Antibody mutations at the surface of a putative pre-16S rRNA nuclease

The target is a putative pre-16S rRNA nuclease from Gemmatimonadota: MSRILGLDYGQKRIGVAISDPTRTIASPHSTLQRRVGKRPPWPELKRIAEEGEVTEAVIGLPLDLEGNEGAWALEVREFGAEVERRLGISVHWIDERLTSVVAERAVRGMGLKRSQREQKGRVDAAAAALILRYHLDRLRSMRGSDDEA

The starting binder is an antibody Fv: VH: EVQLQESGPSLVKPSQTLSLTCSVTGDSITYYVWSWIRKFPGNKLEYMGYISLDGSVYYHPSLKSRISITRDTSKNQYYLQLNSVTTEDTATYYCASISQSVWGAGTTVTVSS VL: DIVLTQSPATLSVTPGDSVSLSCRASQSVDNFLHWYQQKSHESPRLLIKYADMLMSGIPSRFSGSGSGTDFTLSINSVETEDFGMYFCQQGKTSHFTFGGGTKLEIK

Predicted starting complex, target first:
């Protein structure tokens, strides 16, 4: 019934992924552009959440190597607070170091030339899907324990 | 429009506790990360620490034994306490938002006998 | 801590000159390097975020470049209102640090 949104919040772009209504499959959705010095594209994010009947979001948290928050991770937390306030949905946090997203970005980025900007958008949406997939897998593990009972 | 204003004493004696208030207007402090930064004579800037959206704190390691950052969401204020001050703590103290790039006007504190 | 070394410490110029200010980090900060201007008796003003992203309202004569450990703030044709202190700041780690500053002064 309700879907979960996956978000990869970047300096220039926001990767978007969405689950199916049973919260089983994570799929890349889109990539939104950010303008330097401007607010995120809240109208488009709101439209995506409303059309998908989204009630929750999961956002990747880019901690440093020691697990601490640098300035960017703190800005990502503030983005999550705005997601809750503006979209009226709950936000969950995923430590990106616990997912394959860092390695996937590195491998896919190394294969891209600078003239391949539209392919970078596909990389960002895929990164959001990996973040969402990690969250869905964790939820499935909890249900798997219940099913065995 | 978010605005910040520091307040507190301009003179503190050595070994005492320096206490400053940052008053925030224009939005709730619960939506942002708030920091304390100081500028020493000679124009050296030092980042002191922050309080995050959930009230958790980070302190610069050189200050960790002496610093406390707290907030009162009902007053929309956050606070700096720096214990056991010395003349080396004489500085202009700023409150600031990390992501909004909004700074208070600063308040100069002299630590002197 | 990541040490940021700014050079030169002082730069004396005539309005109309073009200048470059250097910031060098002791280890890579990727693009998490920001530039501030501070004039006497004012709060710092953010000019450039993430190495090269010019903030809204900042004149286009300002630009930033670099990544990793070496960063440059450039001012094309200095104007009289540009004199003051310039600081770099890194936000790569939770231990945010500032450079020592460069004073831009009239010759």
């Amino acid at each position: 019934m309700s879907r979960i949104l996956g978000l990869d919040y970047g300096q220039k772009r926001i990767g978007v992924a969405i689950s199916d209504p049973t919260r089983t499959i994570a799929s890349p959705h889109s990539t939104l552009q950010r303008r330097v010095g401007k607010r995120p594209p809240w109208p488009e994010l709101k439209r995506i959440a409303e059309e998908g009947e989204v009630t929750e979001a999961v956002i990747g948290l880019p901690l440093d190597l020691e697990g601490n928050e640098g300035a960017w991770a703190l800005e990502v937390r503030e983005f999550g607070a705005e997601v809750e306030r503006r979209l009226g949905i709950s936000v969950h946090w995923i430590d990106e170091r616990l997912t394959s997203v860092v390695a996937e970005r590195a491998v896919r980025g190394m294969g891209l030339k600078r003239s391949q900007r539209e392919q970078k958008g596909r990389v960002d949406a895929a990164a959001a899907a990996l973040i969402l997939r990690y969250h869905l897998d964790r939820l499935r593990s909890m249900r798997g324990s219940d099913d065995e009972a | 429009e978010v605005q910040l204003q520091e307040s507190g004493p301009s003179l503190v004696k050595p070994s005492q506790t320096l206490s400053l208030t940052c008053s925030v207007t224009g939005d709730s402090i619960t939506y942002y990360v708030w920091s304390w930064i100081r500028k020493f004579p000679g124009n050296k800037l030092e980042y002191m620490g922050y309080i995050s959206l959930d009230g958790s704190v980070y302190y610069h390691p050189s200050l960790k034994s002496r610093i406390s950052i707290t907030r009162d969401t009902s007053k929309n204020q956050y606070y700096l306490q720096l214990n056991s001050v010395t003349t080396e703590d004489t500085a202009t103290y700023y409150c600031a938002s990390i992501s909004q790039s909004v700074w208070g006007a600063g308040t100069t504190v002299t630590v002197s006998s | 801590d990541i040490v940021l070394t700014q050079s030169p410490a002082t730069l004396s110029v005539t309005p109309g000159d073009s200048v470059s200010l250097s910031c060098r980090a002791s280890q890579s900060v990727d693009n998490f390097l920001h530039w501030y201007q501070q004039k006497s008796h004012e709060s710092p003003r953010l000019l450039i975020k993430y190495a090269d992203m010019l903030m809204s309202g900042i004149p286009s004569r300002f630009s930033g470049s670099g990544s990793g450990t070496d960063f440059t703030l450039s001012i094309n044709s200095v104007e009289t209102e540009d004199f003051g202190m310039y600081f770099c700041q890194q936000g790569k780690t939770s231990h945010f640090t500032f450079g020592g500053g460069t004073k831009l002064e009239i010759k």

The site centers on a helical stretch of the target carrying A71, W72, L74, E75, R77, E78, A81, E82 and R85, with loops contributing Q11, K12, V36 to K38, E69 and G70. Antibody residues are marked heavy or light and numbered sequentially along each chain. All structures and changes in binding are predictions, not measurements. Each trial is compared with the baseline, the best design so far.

Trial 1. What does light T93N do in CDR-L3?

Result: Computed binding stays about level, and the baseline stands. Threonine and asparagine both only graze target D64 and G70.

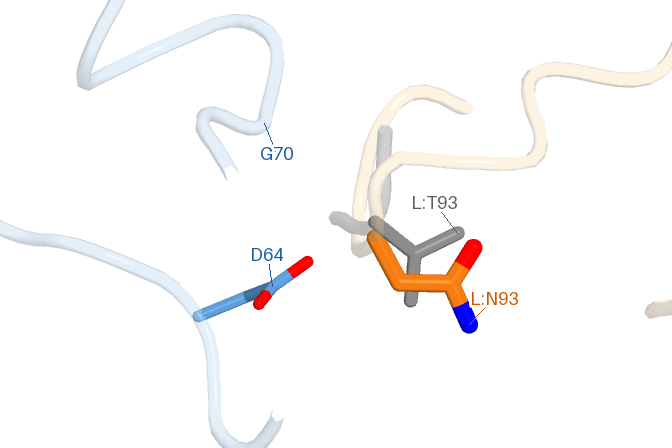
Light T93N with target D64 and G70, showing the old side chain in gray, the new in orange and target residues in blue. In every panel, a dashed line is a polar contact in that particular model; some don't hold up in repeat predictions, and the text doesn't count them.

Trial 2. How does heavy S52R, in CDR-H2, fare?

Result: It is expected to help and joins the baseline. Serine scarcely reaches target L74 and R77, whereas arginine rests against L74. Its long aliphatic stem probably covers more of that hydrophobic side chain.

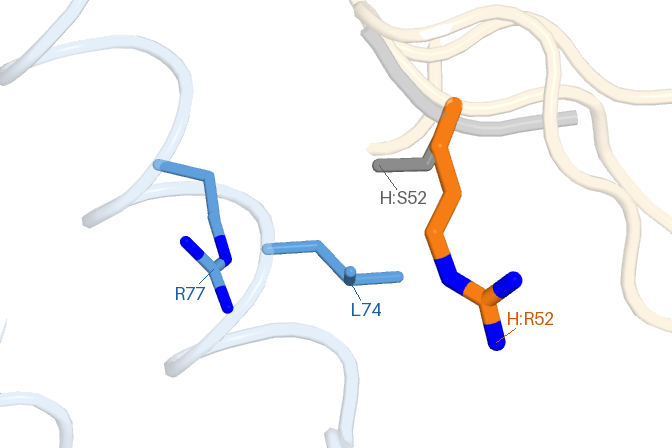
Heavy S52R with target L74 and R77.

Trial 3. What follows from heavy V33G/S99D, in CDR-H1 and CDR-H3?

Result: Computed binding goes down sharply, and the pair is dropped. In the baseline, heavy V33 lies against target L74 and its backbone hydrogen-bonds to target E78, while heavy S99 brushes target E75. The variant cannot be placed reliably, so its contacts are unknown. Glycine may give up packing and aspartate may repel the glutamates, but their effects cannot be separated.

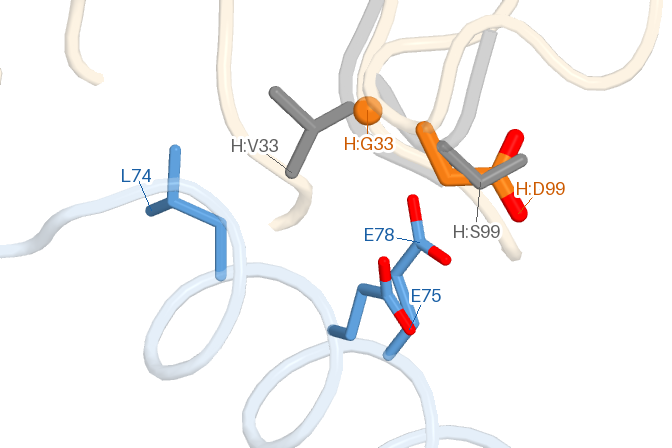
Heavy V33G/S99D laid onto the earlier design's pose, with target L74, E75 and E78.

Trial 4. Does light S94D, in CDR-L3, change anything?

Result: The predicted effect is neutral, so serine stays. It skims target D64, N68, E69 and G70, while aspartate keeps only a faint contact with E69.

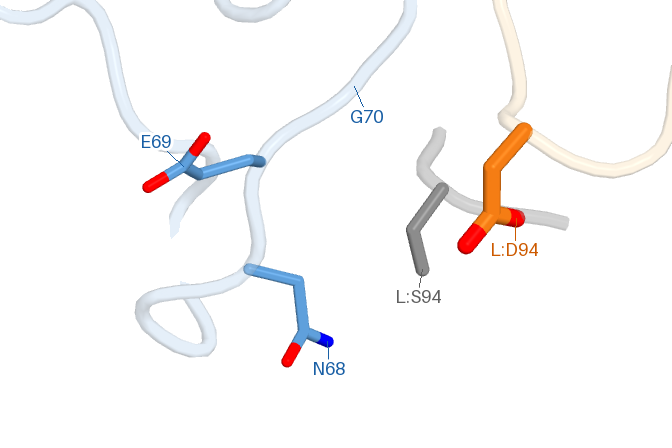
Light S94D with target N68, E69 and G70.

Trial 5. What about the opposite charge, light S94R?

Result: It is predicted to be harmless, but brings no gain and is not kept. Arginine replaces serine's glancing contacts with packing against target N68, yet neither charge seems to matter here.

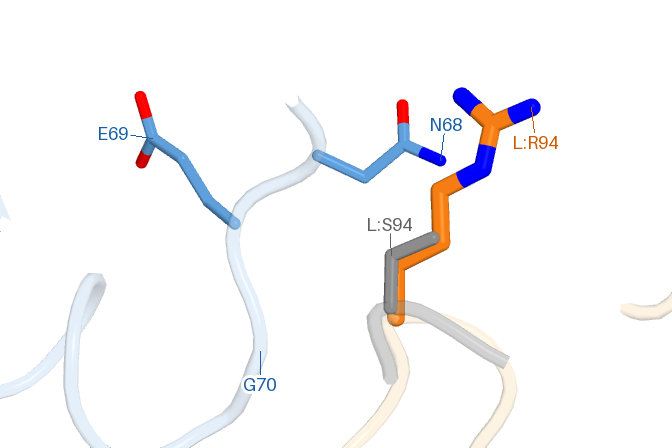
Light S94R with target N68, E69 and G70.

Trial 6. How does light M53L, in CDR-L2, compare?

Result: Computed binding hardly moves, and methionine remains. It lies against target K12 and V36, whereas leucine holds only V36, suggesting that the K12 contact is dispensable.

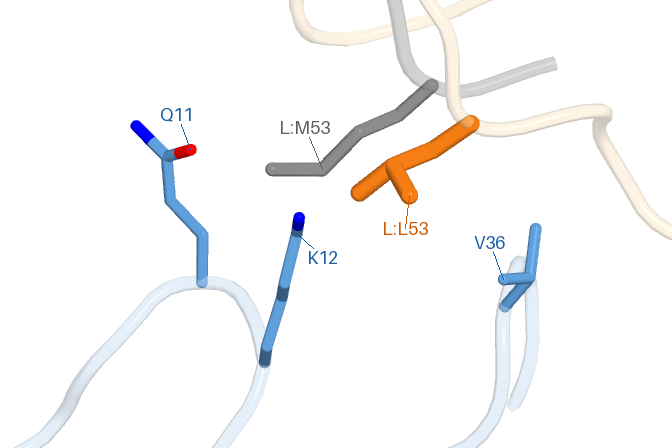
Light M53L with target Q11, K12 and V36.

Trial 7. What happens with heavy L53P/light F96L, in CDR-H2 and CDR-L3?

Result: The pair is expected to hurt and is set aside. Proline keeps leucine's contacts with target R77 and E78 and adds A81. Light F96 sits against target G70 and A71, but its smaller replacement hardly reaches A71. Elsewhere, heavy R52 gains a salt bridge with target E69 but nears the like charge of target R77, and light Y50 meets target V36. Losing the aromatic ring is a plausible cause, though neither mutation is tested alone.

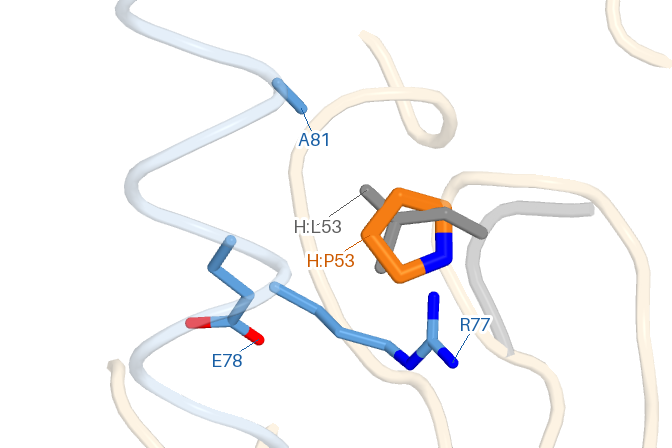
Heavy L53P with target R77, E78 and A81.

Trial 8. What is the effect of light F96R?

Result: The predicted effect is negative, and phenylalanine stays. Packing against target G70 and A71 dwindles to a faint touch on A71. A flat, nonpolar ring probably fits over these small residues better than a flexible, charged chain.

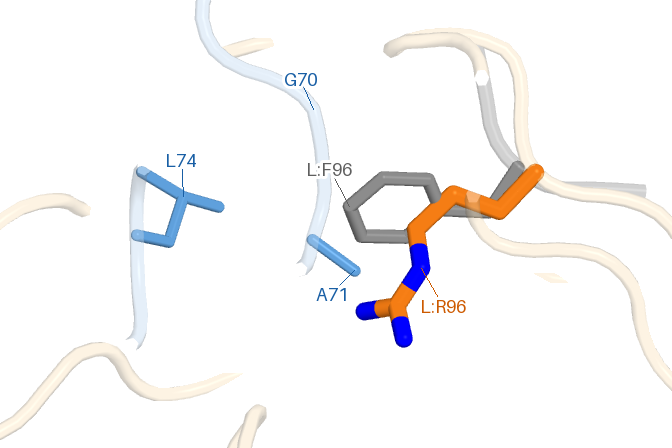
Light F96R with target G70, A71 and L74.

Trial 9. How does the polar substitution light M53Q fare?

Result: It is expected to make little difference and is not adopted. Glutamine preserves methionine's contacts with target K12 and V36 and hydrogen-bonds to target Q11. Light K49 also gains packing against target V36, and light S56 a hydrogen bond to target K38. Added contacts need not raise computed binding, perhaps because polar groups must first shed water.

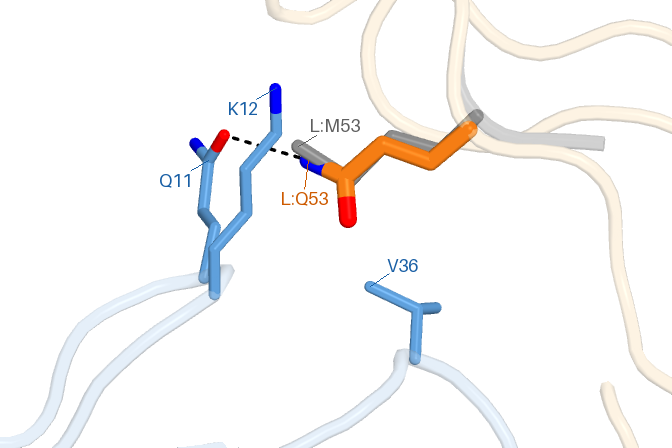
Light M53Q with target Q11, K12 and V36.

Trial 10. What does heavy D27P/Y31K do in CDR-H1?

Result: It is predicted to be harmful, and the baseline holds. Both original residues engage target R85, aspartate through a salt bridge and tyrosine through packing. Proline makes no lasting contact, and lysine pairs with target E82 instead. The new bridge apparently cannot make up for releasing R85, although the cost cannot be assigned to either mutation.

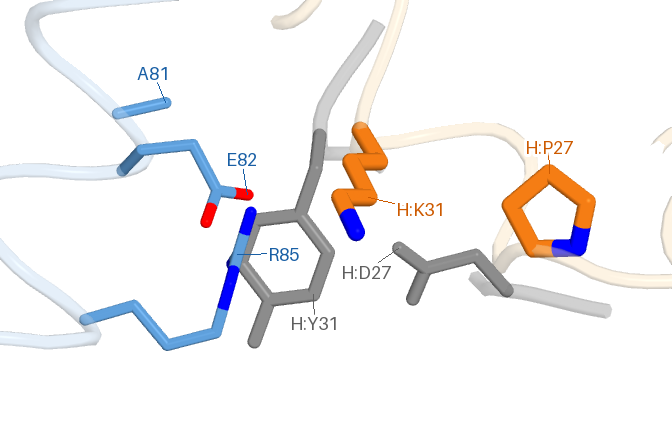
Heavy D27P/Y31K with target A81, E82 and R85.

Trial 11. What comes of heavy Y50R, in CDR-H2?

Result: Computed binding goes down, so tyrosine stays. Arginine still lies against target L74 but loses tyrosine's hydrogen bond to the backbone of target E69. Heavy R52 gains a salt bridge with target E69 and heavy Q100 a hydrogen bond to target E78, while the bridge from heavy D27 to target R85 disappears. That loss, or a second positive charge near heavy R52, may be responsible.

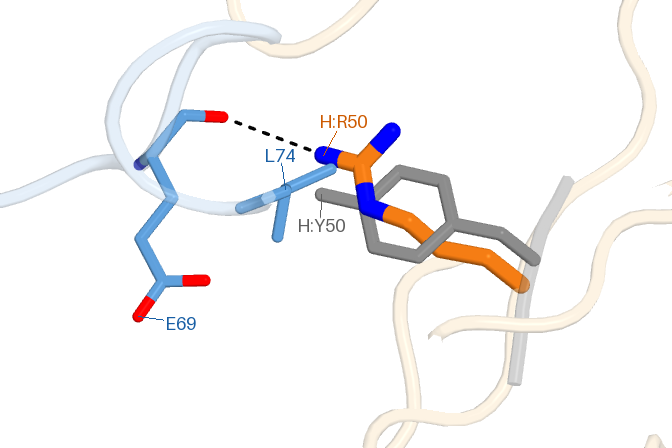
Heavy Y50R with target E69 and L74.

Trial 12. Does light S94T shift the prediction?

Result: The predicted effect is negligible, leaving the baseline unchanged. Threonine settles against target N68 and E69, which serine only skims, but this position appears indifferent to all the replacements tried.

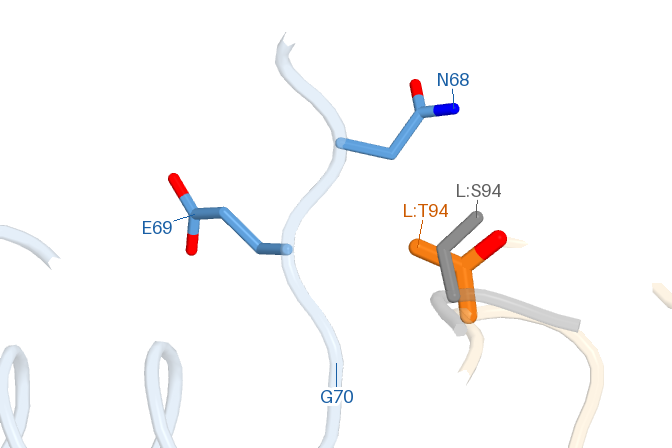
Light S94T with target N68, E69 and G70.

Trial 13. How does heavy Y50L compare with the baseline?

Result: It is predicted to be harmless but no better, and is not carried forward. Leucine keeps the contact with target L74, while the hydrogen bond to target E69 goes and light F96 slips off target G70. That bond therefore seems dispensable, and its loss is unlikely to explain the result with arginine.

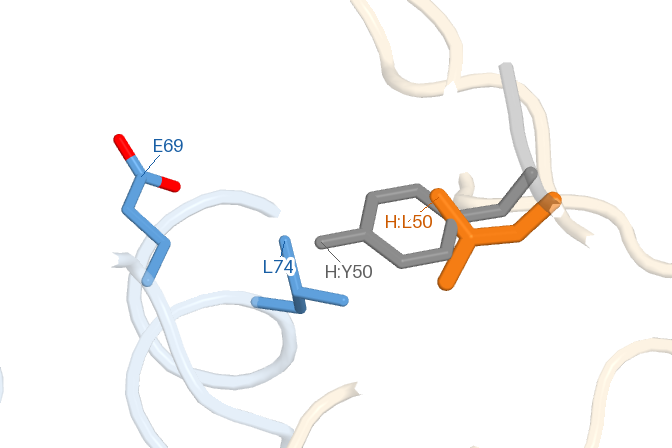
Heavy Y50L with target E69 and L74.

Trial 14. What does light Y50H do in CDR-L2?

Result: Computed binding goes up, and histidine enters the baseline alongside heavy R52. Both rings rest against target Q11 and W72, but histidine lacks tyrosine's hydrogen bond to target E75. The contacts do not explain the gain.

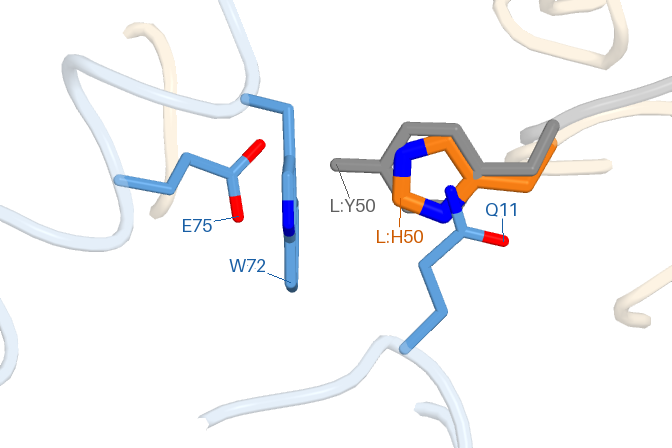
Light Y50H with target Q11, W72 and E75.

Trial 15. What happens with light M53F?

Result: It is expected to hurt and is discarded. In this baseline, methionine contacts target Q11, K12 and V36, whereas phenylalanine retains only V36. Since leucine loses K12 harmlessly on the earlier baseline, the lost Q11 contact or the ring's rigid bulk is a likelier cause.

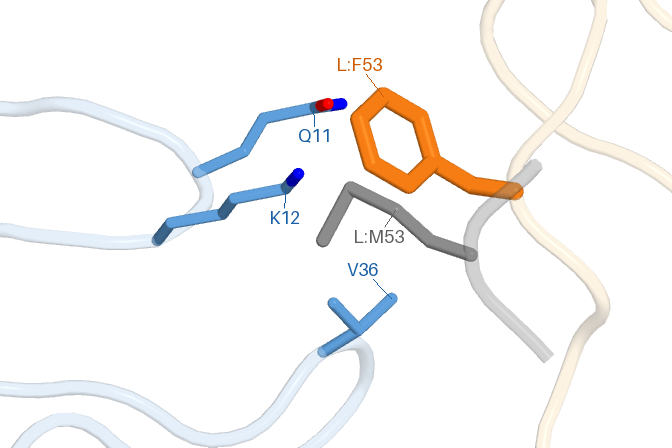
Light M53F with target Q11, K12 and V36.

Trial 16. How does heavy Y32K/light L54M, in CDR-H1 and CDR-L2, fare?

Result: The pair is predicted to be helpful, and both mutations are kept. Lysine lies against target E78 as tyrosine does, but loses the hydrogen bond to target E82. Light residue 54 only grazes target V36 either way. A positive charge near these glutamates may be favorable, but the lysine shows no salt bridge, and neither mutation can be credited alone.

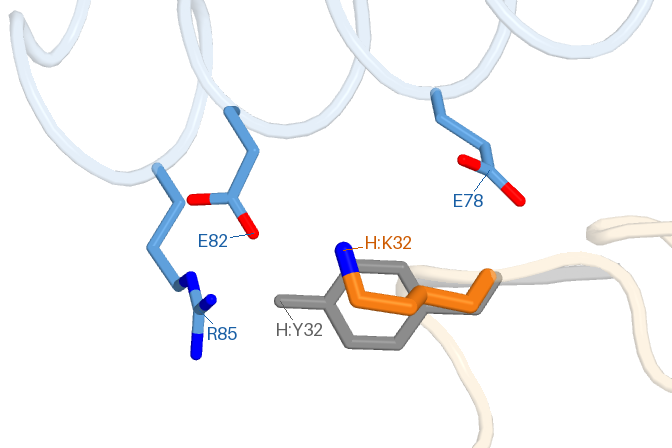
Heavy Y32K with target E78, E82 and R85.

The best design overall carries heavy Y32K/S52R and light Y50H/L54M, and its computed binding is far better than that of the start: VH: EVQLQESGPSLVKPSQTLSLTCSVTGDSITYKVWSWIRKFPGNKLEYMGYIRLDGSVYYHPSLKSRISITRDTSKNQYYLQLNSVTTEDTATYYCASISQSVWGAGTTVTVSS VL: DIVLTQSPATLSVTPGDSVSLSCRASQSVDNFLHWYQQKSHESPRLLIKHADMMMSGIPSRFSGSGSGTDFTLSINSVETEDFGMYFCQQGKTSHFTFGGGTKLEIK

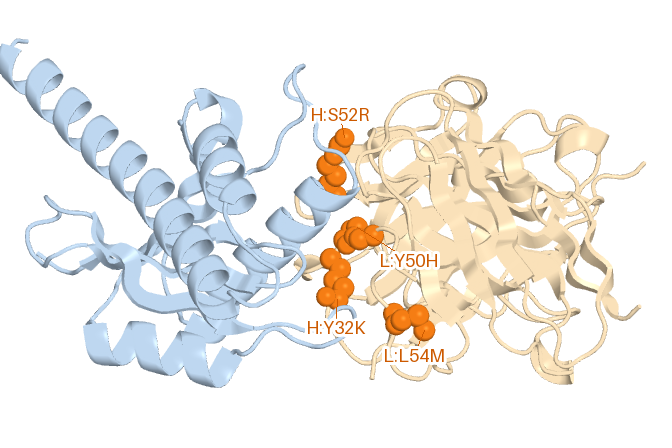
The whole final complex, with the target in pale blue, the binder in pale orange and side chains that differ from the start as orange spheres.

Against this target, the predictions favor covering the helix's nonpolar surface while pairing with its charges. Heavy V33, Y50, R52 and I98 surround target L74, with tyrosine or leucine serving at heavy 50 and arginine preferred to serine at heavy 52. Heavy K32 and L53 lie against target E78, while acidic heavy D27 and aromatic heavy Y31 hold target R85.

In the light chain, the predictions favor phenylalanine at 96 over target G70 and A71, histidine at 50 against target Q11 and W72, and a nonaromatic methionine, leucine or glutamine at 53 beside target V36. Other modelled contacts, untested by mutation, include light F32 against target W72, the salt bridge from light K49 to target E75, and the backbone hydrogen bond between light G91 and target A71. Light 93 and 94 tolerate the changes tried without gaining from them.

The predictions disfavor arginine at heavy 50 or light 96 and phenylalanine at light 53, along with the combinations heavy D27P/Y31K, heavy L53P/light F96L and, most strongly, heavy V33G/S99D.